# Nanobody design against a Streptomyces BON domain-containing protein

The starting design is a nanobody (VHH) that rests its CDR2, CDR3 and neighbouring framework against a helix and nearby loops and strand of the target, a BON domain-containing protein from an unclassified Streptomyces.

Target sequence: MTLYVTVATSVRSAMRNAPAHAARIASLLPGEWTARVASSEGDITLAVRGETVRPEEAREVVTAALEDPALEGWSVRDVRRLTD

Starting nanobody: EVQLVESGGGLVQPGGSLRLSCAASGVTSSDNAMGWFRQAPGKGREFVATHATYRGSDRTNYADSVKGRFTISRDNAGNSVYLQMNSLRAEDTAVYYCLFLPLRRTSSGESPSYWGQGTQVTVSS

Structure prediction before any mutation:
Amino acid sequence: MTLYVTVATSVRSAMRNAPAHAARIASLLPGEWTARVASSEGDITLAVRGETVRPEEAREVVTAALEDPALEGWSVRDVRRLTD
Amino acid sequence: EVQLVESGGGLVQPGGSLRLSCAASGVTSSDNAMGWFRQAPGKGREFVATHATYRGSDRTNYADSVKGRFTISRDNAGNSVYLQMNSLRAEDTAVYYCLFLPLRRTSSGESPSYWGQGTQVTVSS
Repeated sequence: MTLYVTVATSVRSAMRNAPAHAARIASLLPGEWTARVASSEGDITLAVRGETVRPEEAREVVTAALEDPALEGWSVRDVRRLTD
Repeated sequence: EVQLVESGGGLVQPGGSLRLSCAASGVTSSDNAMGWFRQAPGKGREFVATHATYRGSDRTNYADSVKGRFTISRDNAGNSVYLQMNSLRAEDTAVYYCLFLPLRRTSSGESPSYWGQGTQVTVSS
């Protein structure tokens, strides 16, 4: 199952370093989750893959990772299931 | 302060292989991520691969475009990261940048991220 988690910021300094922040978020996820990361101005999209990953669990785990002070200004905007 | 020295770029034929290396100095914590990003002309910096150690667990992540062809690894001390690039294609041509991320935060705010100067990889017949 693949979920798309969109993380967003309106803080300019965070936007400039989005690739590093995306890598940080992916590094804090559970080891059994595989994350693919794409970033654009103000947004980071994580494609989270796992056999038992649920949308509410993905939101909770990513939200907890965003508590890291280095990721101040980022928040989960959306979690979407890839539809077959 | 962390400093990064990248090496291993060059010119290679399609289907060929290269191994990139990045050595970090000034590392003070085993909880960190190292990895590779790349930037092709006219494009933004694109994620390639990361290896992270956090609270005793290791994680690797790959971009879909390189999975199965590229392998990220680290030395025993964890201060150098390598990217083995096999089955190279013209679209892999880019400047490859090493990234170092401390994963342990200070109380003073944003944790720094460290980028190398980049090494050119050119895949051309």

Numbering is sequential along each chain, with no antibody scheme. All structures and outcomes here come from computation, not measurement.

Binder F37, L99, L101 and W115 cover the target helix around P19, A20 and A23, while binder A52, L103 and Y54 lie farther along it, at S27 and L28. The backbone of binder P102 hydrogen-bonds to target R24. Binder R59 and N61 bond to the target backbone, and binder D64 forms a salt bridge with target R36. Each trial is compared with the reference, the best design so far.

1. L101->M/P112->Y is a better predicted binder and becomes the reference. In CDR3, methionine keeps leucine's contacts with target A23 and R24. Proline only grazed R24, whereas Y112 bonds to it through its backbone and lies against target P69 and A70. The wider coverage may help, though neither mutation is tested alone.

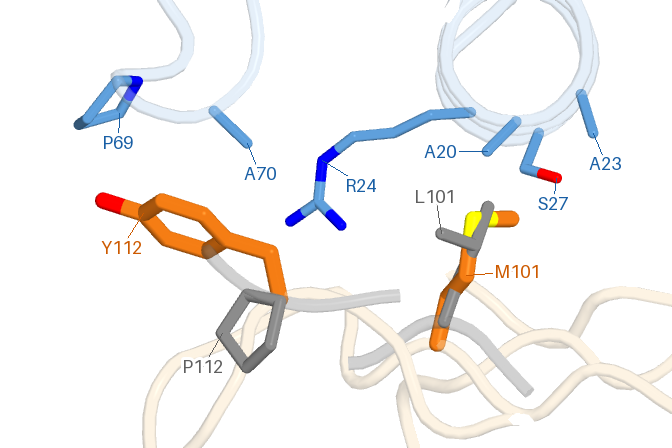
L101->M/P112->Y near target A23, R24, P69 and A70, with old side chains gray, new ones orange and target residues blue. These views use one predicted model apiece and draw its polar contacts as dashes; the text counts only contacts that most of the models share.

2. Y54->R/L103->W/Y112->K is strongly disfavored by the calculation. No reliable pose emerges, so the new contacts are unknown. In the reference, binder Y54 (CDR2) and L103 (CDR3) both touch target L28, a nonpolar spot that may accept added charge or bulk poorly.

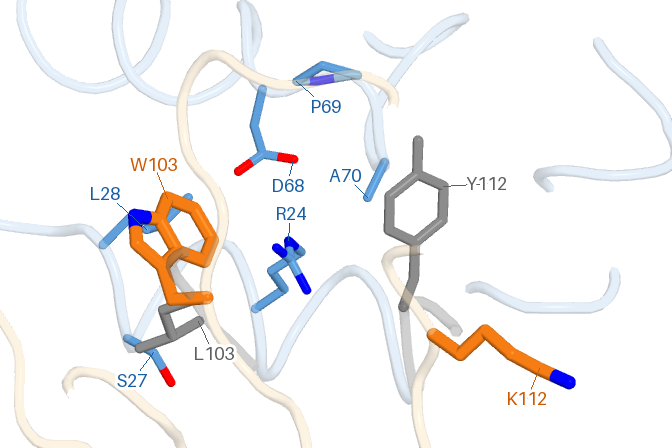
L103->W/Y112->K overlaid on the reference pose, near target R24, L28 and P69.

3. With T50->V/Y112->V, predicted binding is greatly reduced. The variant cannot be placed with confidence. Binder T50 only skims target A23 and S27 in the reference, and valine at 112 may be too short to reach the target's P69 loop.

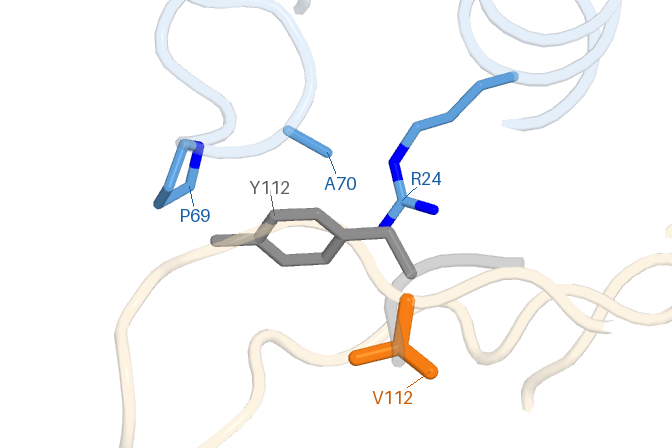
Y112->V overlaid on the reference pose, near target R24, P69 and A70.

4. Y54->N/P102->V/L103->F is a much poorer predicted binder. Its pose is uncertain. The original residues meet target R24, S27 and L28, so reshaping them while removing proline's backbone constraint could spoil the fit along the helix.

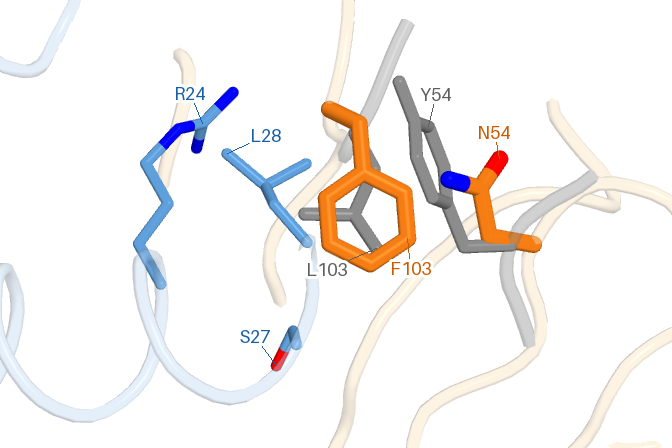
Y54->N/L103->F overlaid on the reference pose, near target R24, S27 and L28.

5. R104->K/R105->Q/S113->D is predicted to strengthen binding and is carried forward. None of these CDR3 positions held a steady contact in the previous reference. Now K104 lies against target L28, A65, E67 and D68, hydrogen-bonds to the backbone of A64, and bonds through its own backbone to D68. Binder D113 forms a salt bridge with target R24, while Q105 only brushes target P69. Both the lysine's fit and the new charge pair plausibly contribute.

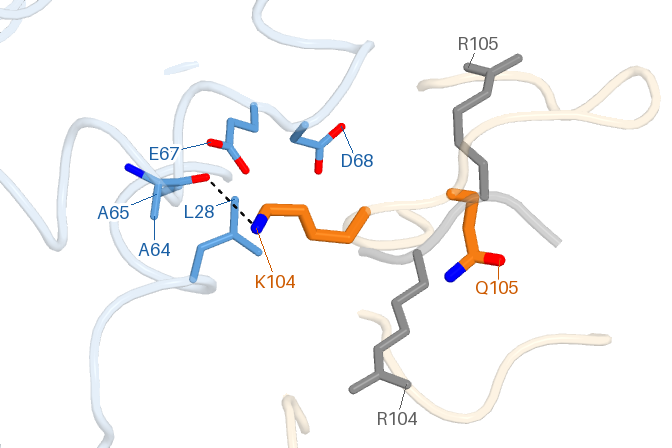
R104->K/R105->Q near target L28, A64 and D68, with the old binder overlaid on the new pose.

6. The calculation strongly disfavors Y54->F/L103->D/Y112->H. It finds no dependable pose. Aspartate would put a charge where binder L103 covers target S27 and L28, probably at a cost, but the tyrosine replacements may also matter.

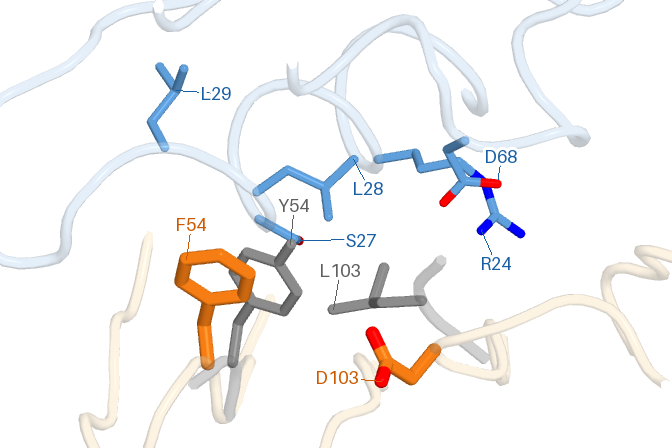
Y54->F/L103->D overlaid on the reference pose, near target S27, L28 and D68.

7. A33->D/S57->V/Y112->F is predicted to weaken binding greatly. The variant has no settled placement. Binder A33 (CDR1) and S57 (CDR2) sit just at the edge of target S27 and G31, respectively. Phenylalanine keeps the ring at 112, so the lost hydroxyl, a charge near the helix or the branched valine could each be responsible.

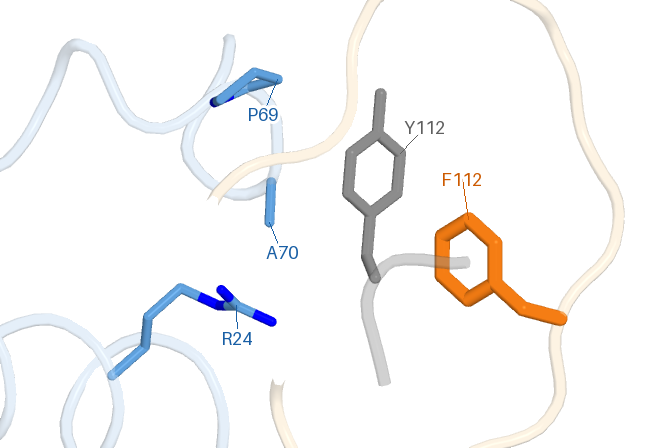
Y112->F overlaid on the reference pose, near target R24, P69 and A70.

8. S57->M/P102->H/K104->R is a poorer predicted binder. M57 gains contact with target G31, and H102 keeps the backbone bond to target R24. However, R104 loses lysine's hold on target L28 and the A64 to D68 stretch, which may outweigh the gain.

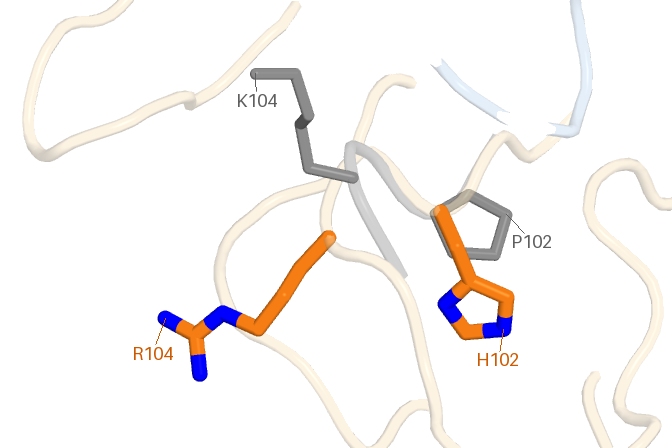
P102->H/K104->R, with the old binder overlaid on the new pose.

9. For T106->I/Y112->S, predicted binding is reduced. Position 106 has no lasting contact either way. S112 retains the backbone bond to target R24 but leaves P69 and A70, and binder K104 loses part of its grip. This suggests that the tyrosine helps seat CDR3.

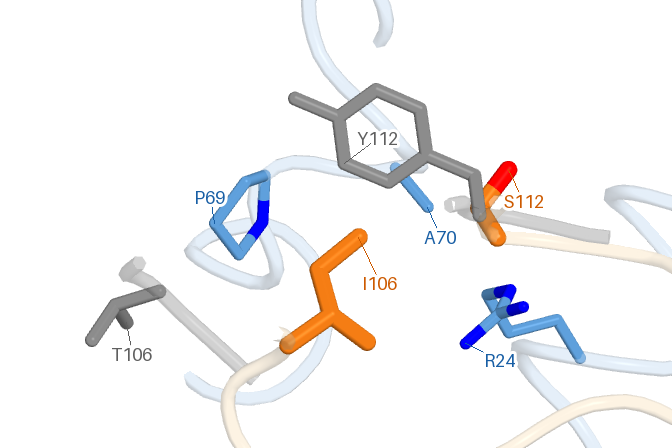
T106->I/Y112->S with target R24, P69 and A70.

10. Y54->Q/R59->Y is heavily disfavored by the calculation. No trustworthy pose results. In the reference, binder R59 bonds to the backbone of target S27 and L29, a pattern tyrosine is unlikely to reproduce. Glutamine also removes the ring beside target L28.

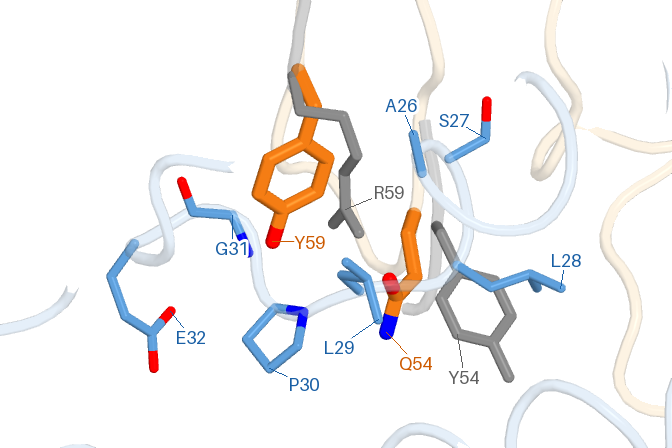
Y54->Q/R59->Y overlaid on the reference pose, along target A26 to E32.

11. R55->G/M101->L/K104->R is a far poorer predicted binder. Position 55 has no steady contact before or after, and L101 still meets target A23 and R24. R104 disengages, and the salt bridge from binder D113 to target R24 disappears, losses that may explain the drop.

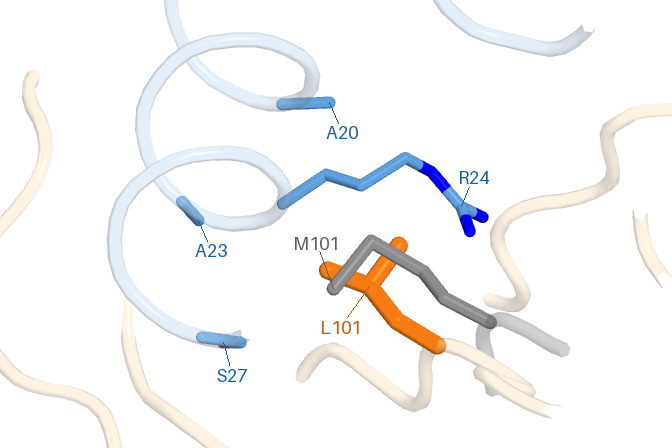
M101->L near target A20, A23, R24 and S27.

12. With A52->S/D58->G/G109->S, predicted binding is improved, and the variant becomes the reference. In CDR2, S52 stays against target S27 and adds a hydrogen bond to its backbone. G58 and S109 make no steady contact, while binder R59 shifts its bonds from the backbone of target S27 and L29 to that of A26 and P30. The small hydroxyl seems to suit the site, but its contribution is not isolated.

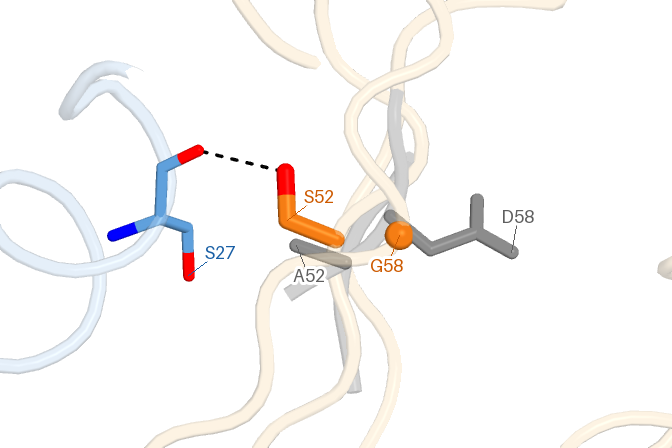
A52->S/D58->G with target S27.

13. S52->A/M101->I/P102->G is predicted to weaken binding sharply. A52 gives up the hydrogen bond to target S27. I101 and G102 preserve their positions' contacts, but binder L103 leaves target R24 and K104 loses its bond to target A64. A branched residue beside a flexible glycine may unsettle CDR3.

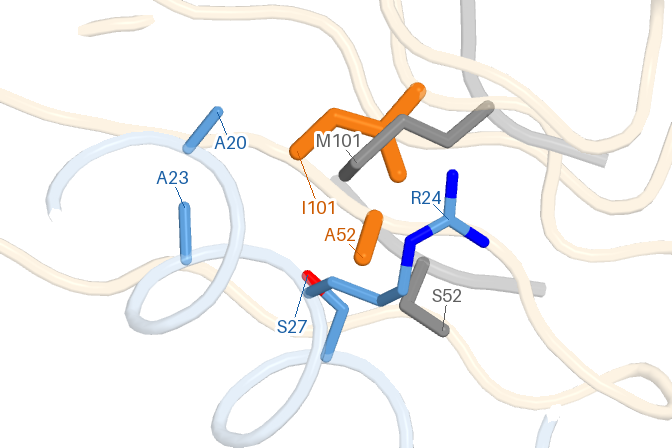
S52->A/M101->I near target A23, R24 and S27.

14. T50->L/Y54->L greatly reduces predicted binding. L50 now reaches target A23, and L54 still touches target L28. However, binder S52 and N61 lose their bonds to the backbone of target S27 and A26, respectively. The altered packing may push these polar groups out of position.

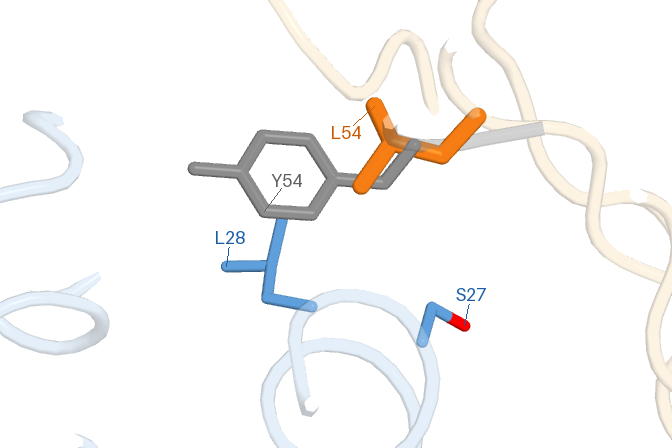
Y54->L near target S27 and L28.

15. M101->L/K104->R/S107->L is disfavored by the calculation. L101 loses contact with target A23, and L107 only grazes target P69. Here R104 keeps lysine's hydrogen bonds, though it no longer touches target A65. Looser packing is a possible cause.

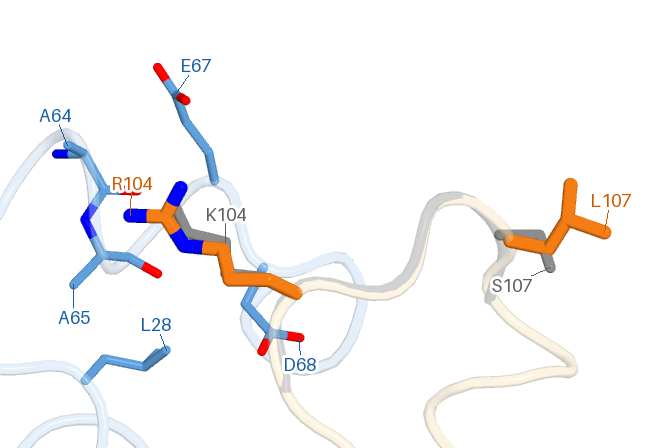
K104->R/S107->L with target L28, A64, A65 and D68.

16. S52->A/M101->L/K104->R is a much poorer predicted binder. L101 holds its contacts, and R104 trades contact with target A65 for a salt bridge to E67. A52 lacks the bond to target S27, which may be why the drop exceeds that of trial 15.

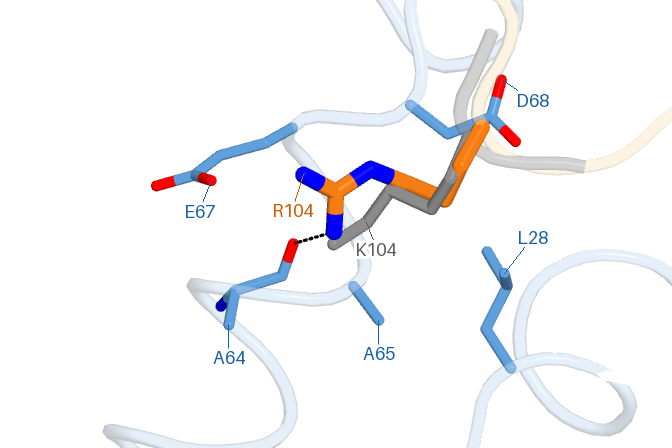
K104->R near target L28, A64, E67 and D68.

The best design is that of trial 12, combining L101->M/P112->Y, R104->K/R105->Q/S113->D and A52->S/D58->G/G109->S. It is a far better predicted binder than the start, with a confidently modelled interface.

Final nanobody: EVQLVESGGGLVQPGGSLRLSCAASGVTSSDNAMGWFRQAPGKGREFVATHSTYRGSGRTNYADSVKGRFTISRDNAGNSVYLQMNSLRAEDTAVYYCLFMPLKQTSSSESYDYWGQGTQVTVSS

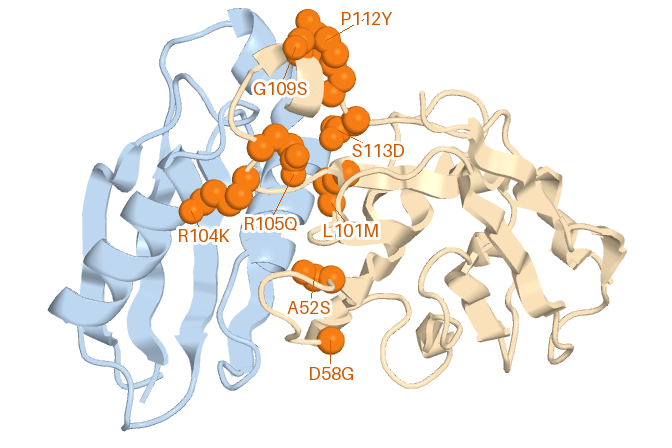
The final complex, with the target pale blue, the binder pale orange and side chains that differ from the start as orange spheres.

The predictions favor a binder that covers the target helix from P19 to L28 with nonpolar and aromatic side chains: F37, F47, Y54, M101 and L103. Around these, they favor hydrogen bonds to the target backbone from a small serine at 52, arginine at 59, asparagine at 61 and lysine at 104. Binder aspartates at 113 and 64 pair with target R24 and R36, and the backbone of binder P102 also holds R24.

The calculation argues against replacing binder Y54, P102, L103 or Y112, although Y112 is not among the final model's steady contacts. It also disfavors variants with leucine or isoleucine in place of M101, or arginine in place of K104, even when that arginine gains a salt bridge. Because every mutation comes with others, these preferences are firmer for the combinations than for any single residue.